Q: The target is a GH16 domain-containing protein from Streptomycetaceae.

Target sequence: MNNWTGCTLTRENWWLSHGIWTFDPPVHIYNGQQGSWASESNGFATGTEGYARFFADNCANPVLNSRSIQVHWNNPYVGSNSYDSNGTDTKFYVPQPAGGGGNNATAEFSAWGL

Starting minibinder: QLLEELEYSSPEIKDDGKRKYASNPKEISEALQKFFIENKPPDEFKKAVYDVLDKMMQSKSNIAALIEVKDGKLKVKFYELKQ

Modelled complex:
């Protein structure tokens, strides 16, 4: 996830409904930086699905402080991959990620402060 | 080379002649945020600008922006740089 918000993003909550972590979300994503994480299936017919939530602080626009961003990914065993940013505060803009197709998908979210 | 241009007009925009050229994604996003805080365009305009930038970053390697208040308008121009 690319952080273009003008804030420091700090890891608030992260969890998987399916699969295992390849590596965890970073504790911080500083403004202008990219944070990365990965999950994978943990067995036969499992796929992977998860959520990562960050809160914003140290914002150049102080109205953004204490607001949260949440992203969701689903790479199911059967069917197409899906992504959303449901649960994200309305003062953030997190469009559909770049990429994200295939079984070994890389999805690039970008977050903007409104 | 100019790729995209967006503008927002309002009687509330004060033509102060401010402009900023930014030549990397971090500087572009910081400059956009500064102009948006100062000029307060509607959220739908801000989303449109960020959506253009997001899509250009997906397809282009080198992007620059010129952001200015001119002629009672907040203008955002995106350029592709060579290399």

All structures and binding outcomes here are computed predictions, with nothing measured experimentally.

What does D54S do in the binder's second helix?

A: It scores above the starting design and becomes the running best. D54 hydrogen-bonds to the target's S110, whereas serine only grazes the target's W112. The salt bridge from binder D43 to target K91 also disappears, as does binder K46's close approach to that like charge. A small, neutral residue may suit the surface beside the tryptophan better than a carboxylate.

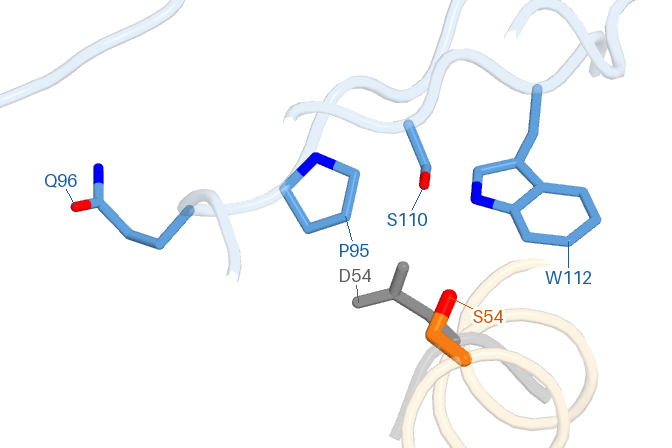
D54S near target P95, Q96, S110 and W112, with the old side chain gray, the new one orange and target residues blue. Throughout, dashed lines are the polar contacts of just the one model drawn; some don't hold up in repeat predictions, and the text doesn't count them.

Q: How does K18L/I37V/M57Q fare?

A: This variant ranks far lower than the running best. Binder position 18, on a strand, stays off the target, and shortening I37 loosens its contact with target N61. M57 lies against the target's W4 and W112, which glutamine only brushes. Losing hydrophobic cover on those rings is a plausible cost, though no mutation is tested alone.

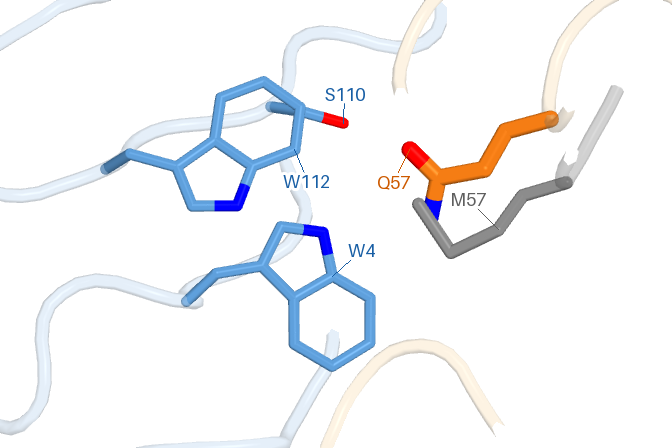
M57Q beside target W4, S110 and W112.

Q: And Q58M, further along helix 2?

A: It scores about level, so Q58 stays. Both side chains rest against the target's A98, and the more hydrophobic one brings no evident gain.

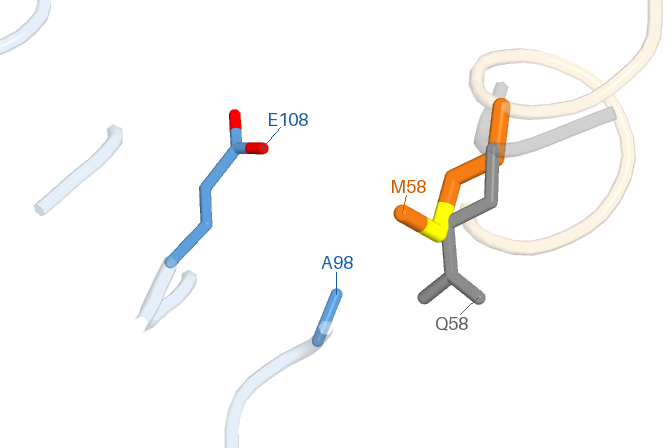
Q58M with target A98 and E108.

Q: What about D51Q?

A: The ranking hardly moves, and the mutation is not kept. Glutamine still leans on the target's Y93 but gives up aspartate's hydrogen bond to it. Other polar contacts come and go, which could offset the loss, or that bond may simply matter little.

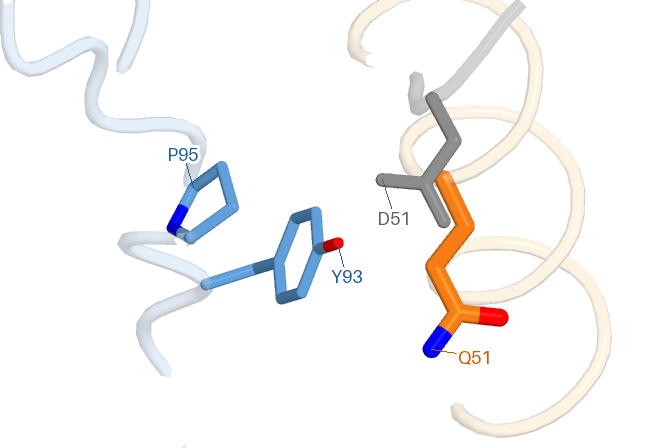
D51Q next to target Y93 and P95.

Q: What happens with Y50L?

A: It scores below the running best. The binder's Y50 spans target Y93, W112 and L114 and hydrogen-bonds to the backbone of G113. Leucine keeps the aromatic neighbors but loses L114 and the bond, suggesting that this broad patch calls for tyrosine's reach.

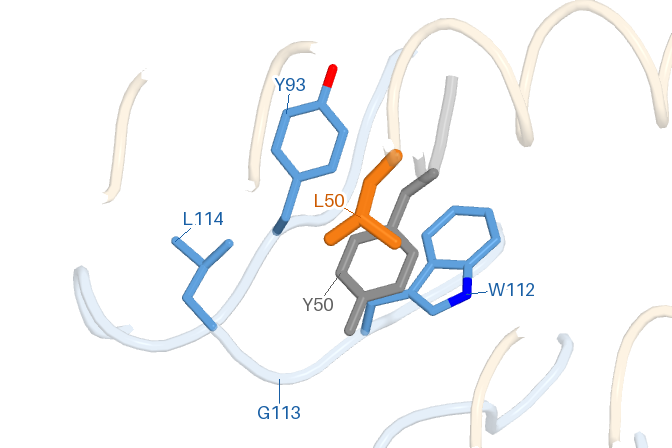
Y50L among target Y93, W112, G113 and L114.

Q: How does I13A/K26Q/Q58N compare?

A: It ranks lower. Binder position 13 is in a loop with no lasting target contact, and N58 still meets target A98. In helix 1, residue 26 shifts from target G32 to W4, while binder E30 and Q33 lose their hydrogen bonds to target N31 and T5. That rearrangement may contribute, but the mutations' effects cannot be separated.

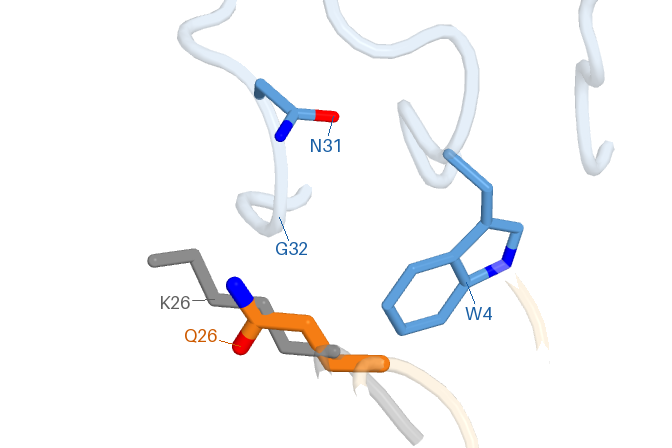
K26Q near target W4, N31 and G32.

Q: What comes of K46V/S54Y/M57V, all in helix 2?

A: The variant scores far below the running best. Y54 reaches target P95 and W112 and bonds to the backbone of Q96. However, V46 lacks lysine's hydrogen bond to the target's L114 backbone, V57 no longer reaches W112, and binder Y50 loses its bond to target G113. These losses might outweigh the new contacts, and valine is also a poor helix former.

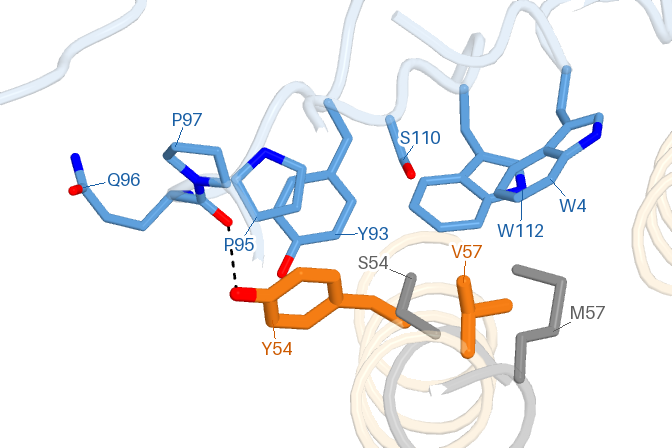
S54Y and M57V with target W4, Y93, P95, Q96 and W112.

Q: And S29Y, in helix 1?

A: It ranks lower. Serine sits against the target's W4 and W112. Tyrosine keeps both and adds backbone hydrogen bonds along W4, T5 and G6, but binder P25, K26 and E30 lose their contacts with target W4, G32 and N31. The large ring probably gains its contacts by displacing the surrounding helix.

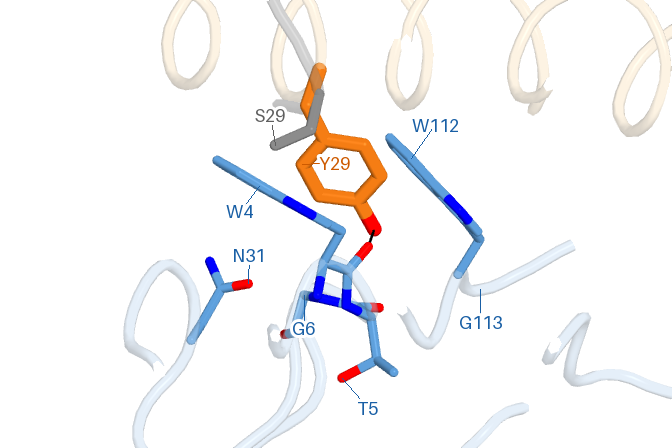
S29Y beside target W4, T5, G6 and W112.

Q: What does D43F do?

A: It scores far below the running best. Either residue touches the target's L114, while binder K47 loses its contact there and binder S54 gains a hydrogen bond to target W112. These shifts do not explain so large a drop. An acid may suit the neighborhood of target K91, although the running best has no salt bridge there to lose.

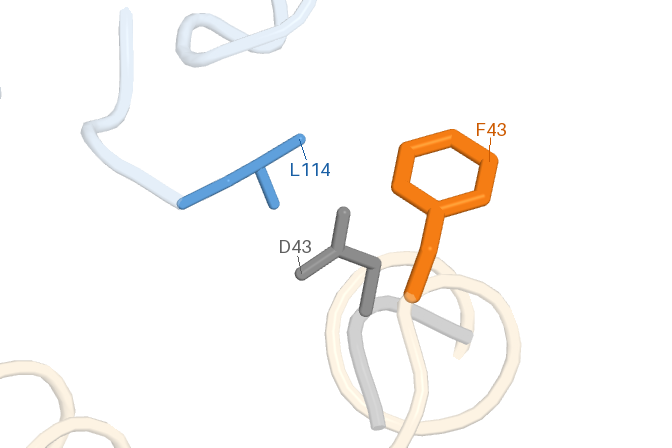
D43F against target L114.

Q: How about Q33A/D51S/Q58K?

A: This variant ranks higher and becomes the running best, carrying D54S with it. A33 gives up the hydrogen bond to the target's T5 backbone, and S51 stays against target Y93 without bonding to it. K58 keeps target A98 and adds a bond to the backbone of Q96.

Elsewhere, binder S29 bonds to target W112, K26 reaches target W4 and the D43 salt bridge returns, while binder E30, I37 and Y50 lose their links to target N31, N61 and G113. The binder may settle more comfortably overall, but no single mutation can take the credit.

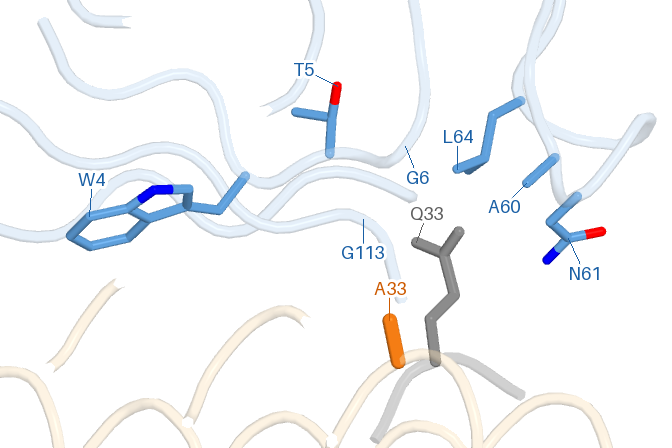
Q33A near target W4, T5, G6, A60 and N61.

Q: What is the effect of S23K?

A: The score is essentially unchanged, and serine stays. Neither residue engages the target from this binder loop, so the added charge has no obvious partner.

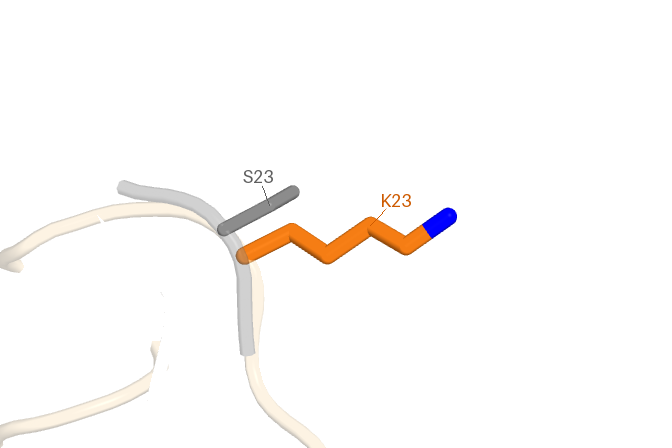
S23K, with no target residue close enough to draw.

Q: And S29A/I37Y/K47D?

A: It ranks far lower, and the variant cannot be placed reliably on the target, so its contacts are unknown. In the running best, S29 bonds to target W112, I37 skims target A60, and K47 lies along target Y93 and L114. Removing the hydroxyl, adding bulk or reversing the charge could each be responsible.

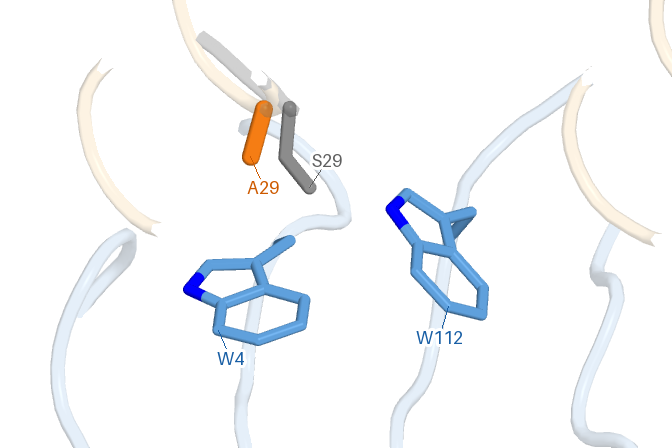
S29A with target W4 and W112, the variant laid onto the earlier design's pose.

Q: What happens with D43E/K47R/K58R?

A: It scores about the same and is not carried forward. E43 retains the salt bridge to target K91, and R47 still covers target Y93 and L114. R58 exchanges the bond to target Q96 for contact with P97. Each mutation preserves charge, which may be why the set is tolerated.

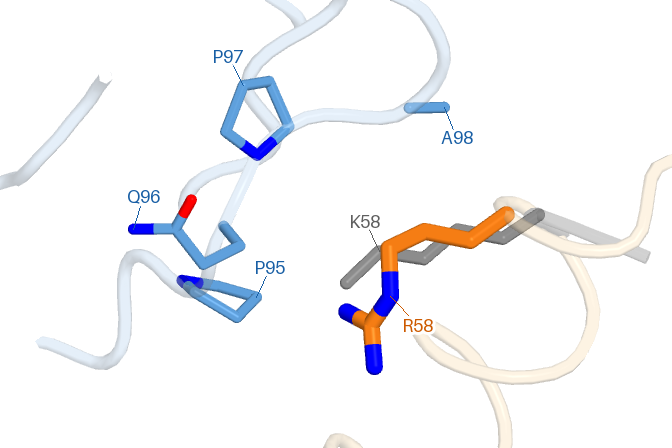
K58R beside target P95, Q96, P97 and A98.

Q: How does Y50H/S51A/S54Q fare?

A: Far below the running best is where it scores, with a binding arrangement too uncertain to interpret. The original residues together cover the target's Y93, P95, W112 and L114. A smaller, more polar ring at binder position 50 could hurt, in keeping with Y50L, but the other mutations may contribute too.

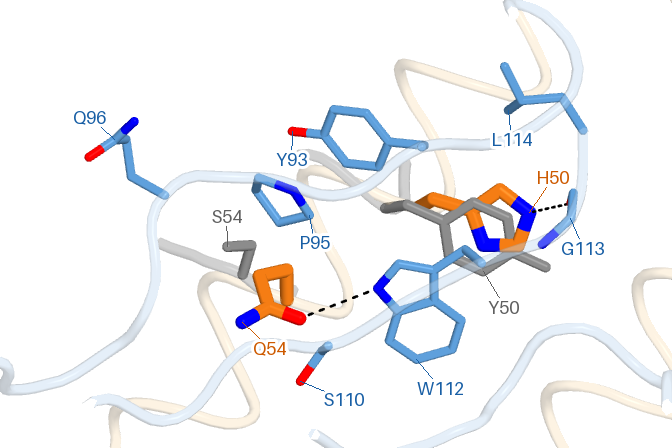
Y50H and S54Q among target Y93, P95, S110, W112 and L114.

Q: What about S54D, which restores the starting residue?

A: It ranks lower. Aspartate touches target P95 and W112 just as serine does, and binder I37 regains target N61, so lost contacts are not the explanation. Together with D54S, this suggests that a carboxylate is costly against these largely nonpolar rings.

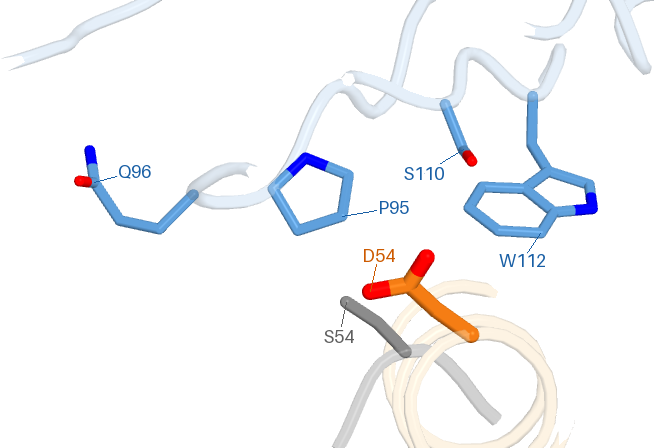
S54D near target P95, Q96, S110 and W112.

Q: And S29P?

A: The variant scores far below the running best. Proline touches target W4 and W112 but cannot make serine's hydrogen bond to W112. Binder P25 and K26 both leave target W4, and K26 also leaves G32. Lacking a backbone NH, proline probably distorts helix 1.

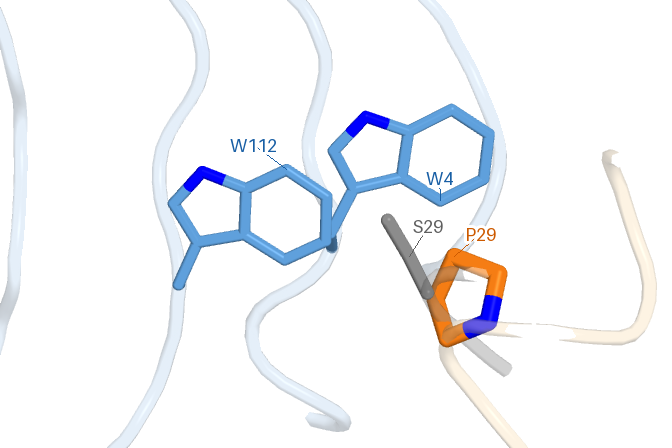
P29 replacing S29 beside target W4 and W112.

Q: What does K47R do alone?

A: It ranks about level, so lysine stays. Both residues lie against the target's Y93 and L114, and either long, positively charged side chain seems to serve.

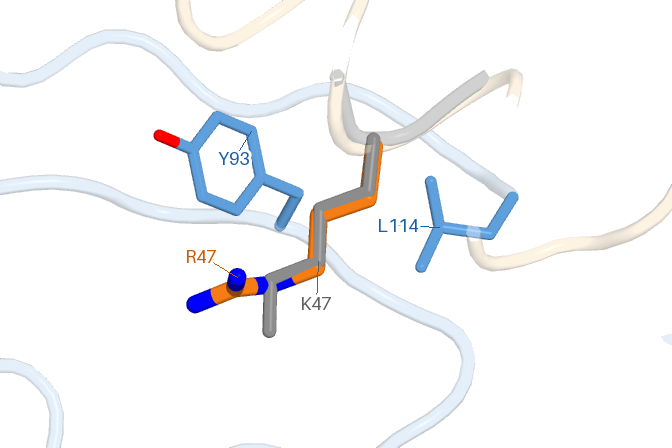
K47R with target Y93 and L114.

Q: Which design ranks highest overall?

A: The one with Q33A/D51S/D54S/Q58K, which scores above the start and has a confidently predicted interface.

Final sequence: QLLEELEYSSPEIKDDGKRKYASNPKEISEALAKFFIENKPPDEFKKAVYSVLSKMMKSKSNIAALIEVKDGKLKVKFYELKQ

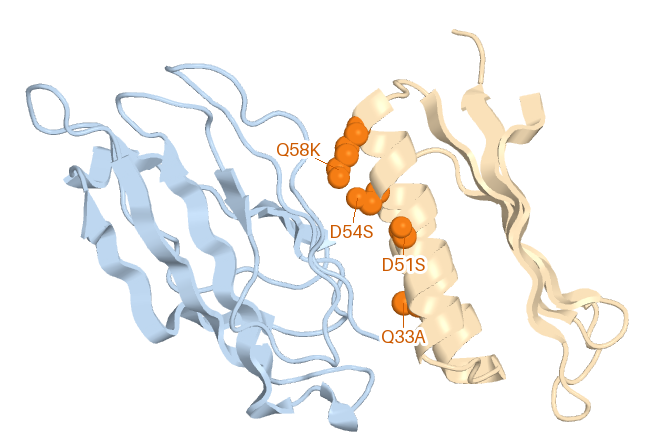
The final complex, with the target pale blue, the binder pale orange and side chains that differ from the start as orange spheres.

Q: What does this target want from a binder?

A: The predictions favor covering the target's W4, Y93, W112 and L114, mainly with helix 2. On the binder, they favor tyrosine at 50 and a small, neutral serine at 54. L53 and M57 add hydrophobic contact with the tryptophans, though methionine's value is inferred only from combined mutations. In helix 1, serine is favored at 29, with P25 and K26 against target W4.

Around this core, the predictions support an acid at binder position 43 near target K91, and lysine or arginine at 47. K46 holds the target's L114 backbone, while binder positions 51 and 58 accept several side chains.

The substitutions to avoid for predicted binding are tyrosine or proline at 29, phenylalanine at 43, leucine at 50 and aspartate at 54. Extra hydrogen bonds are no guarantee of a higher rank, particularly when a bulky residue makes them as its neighbors lose contact.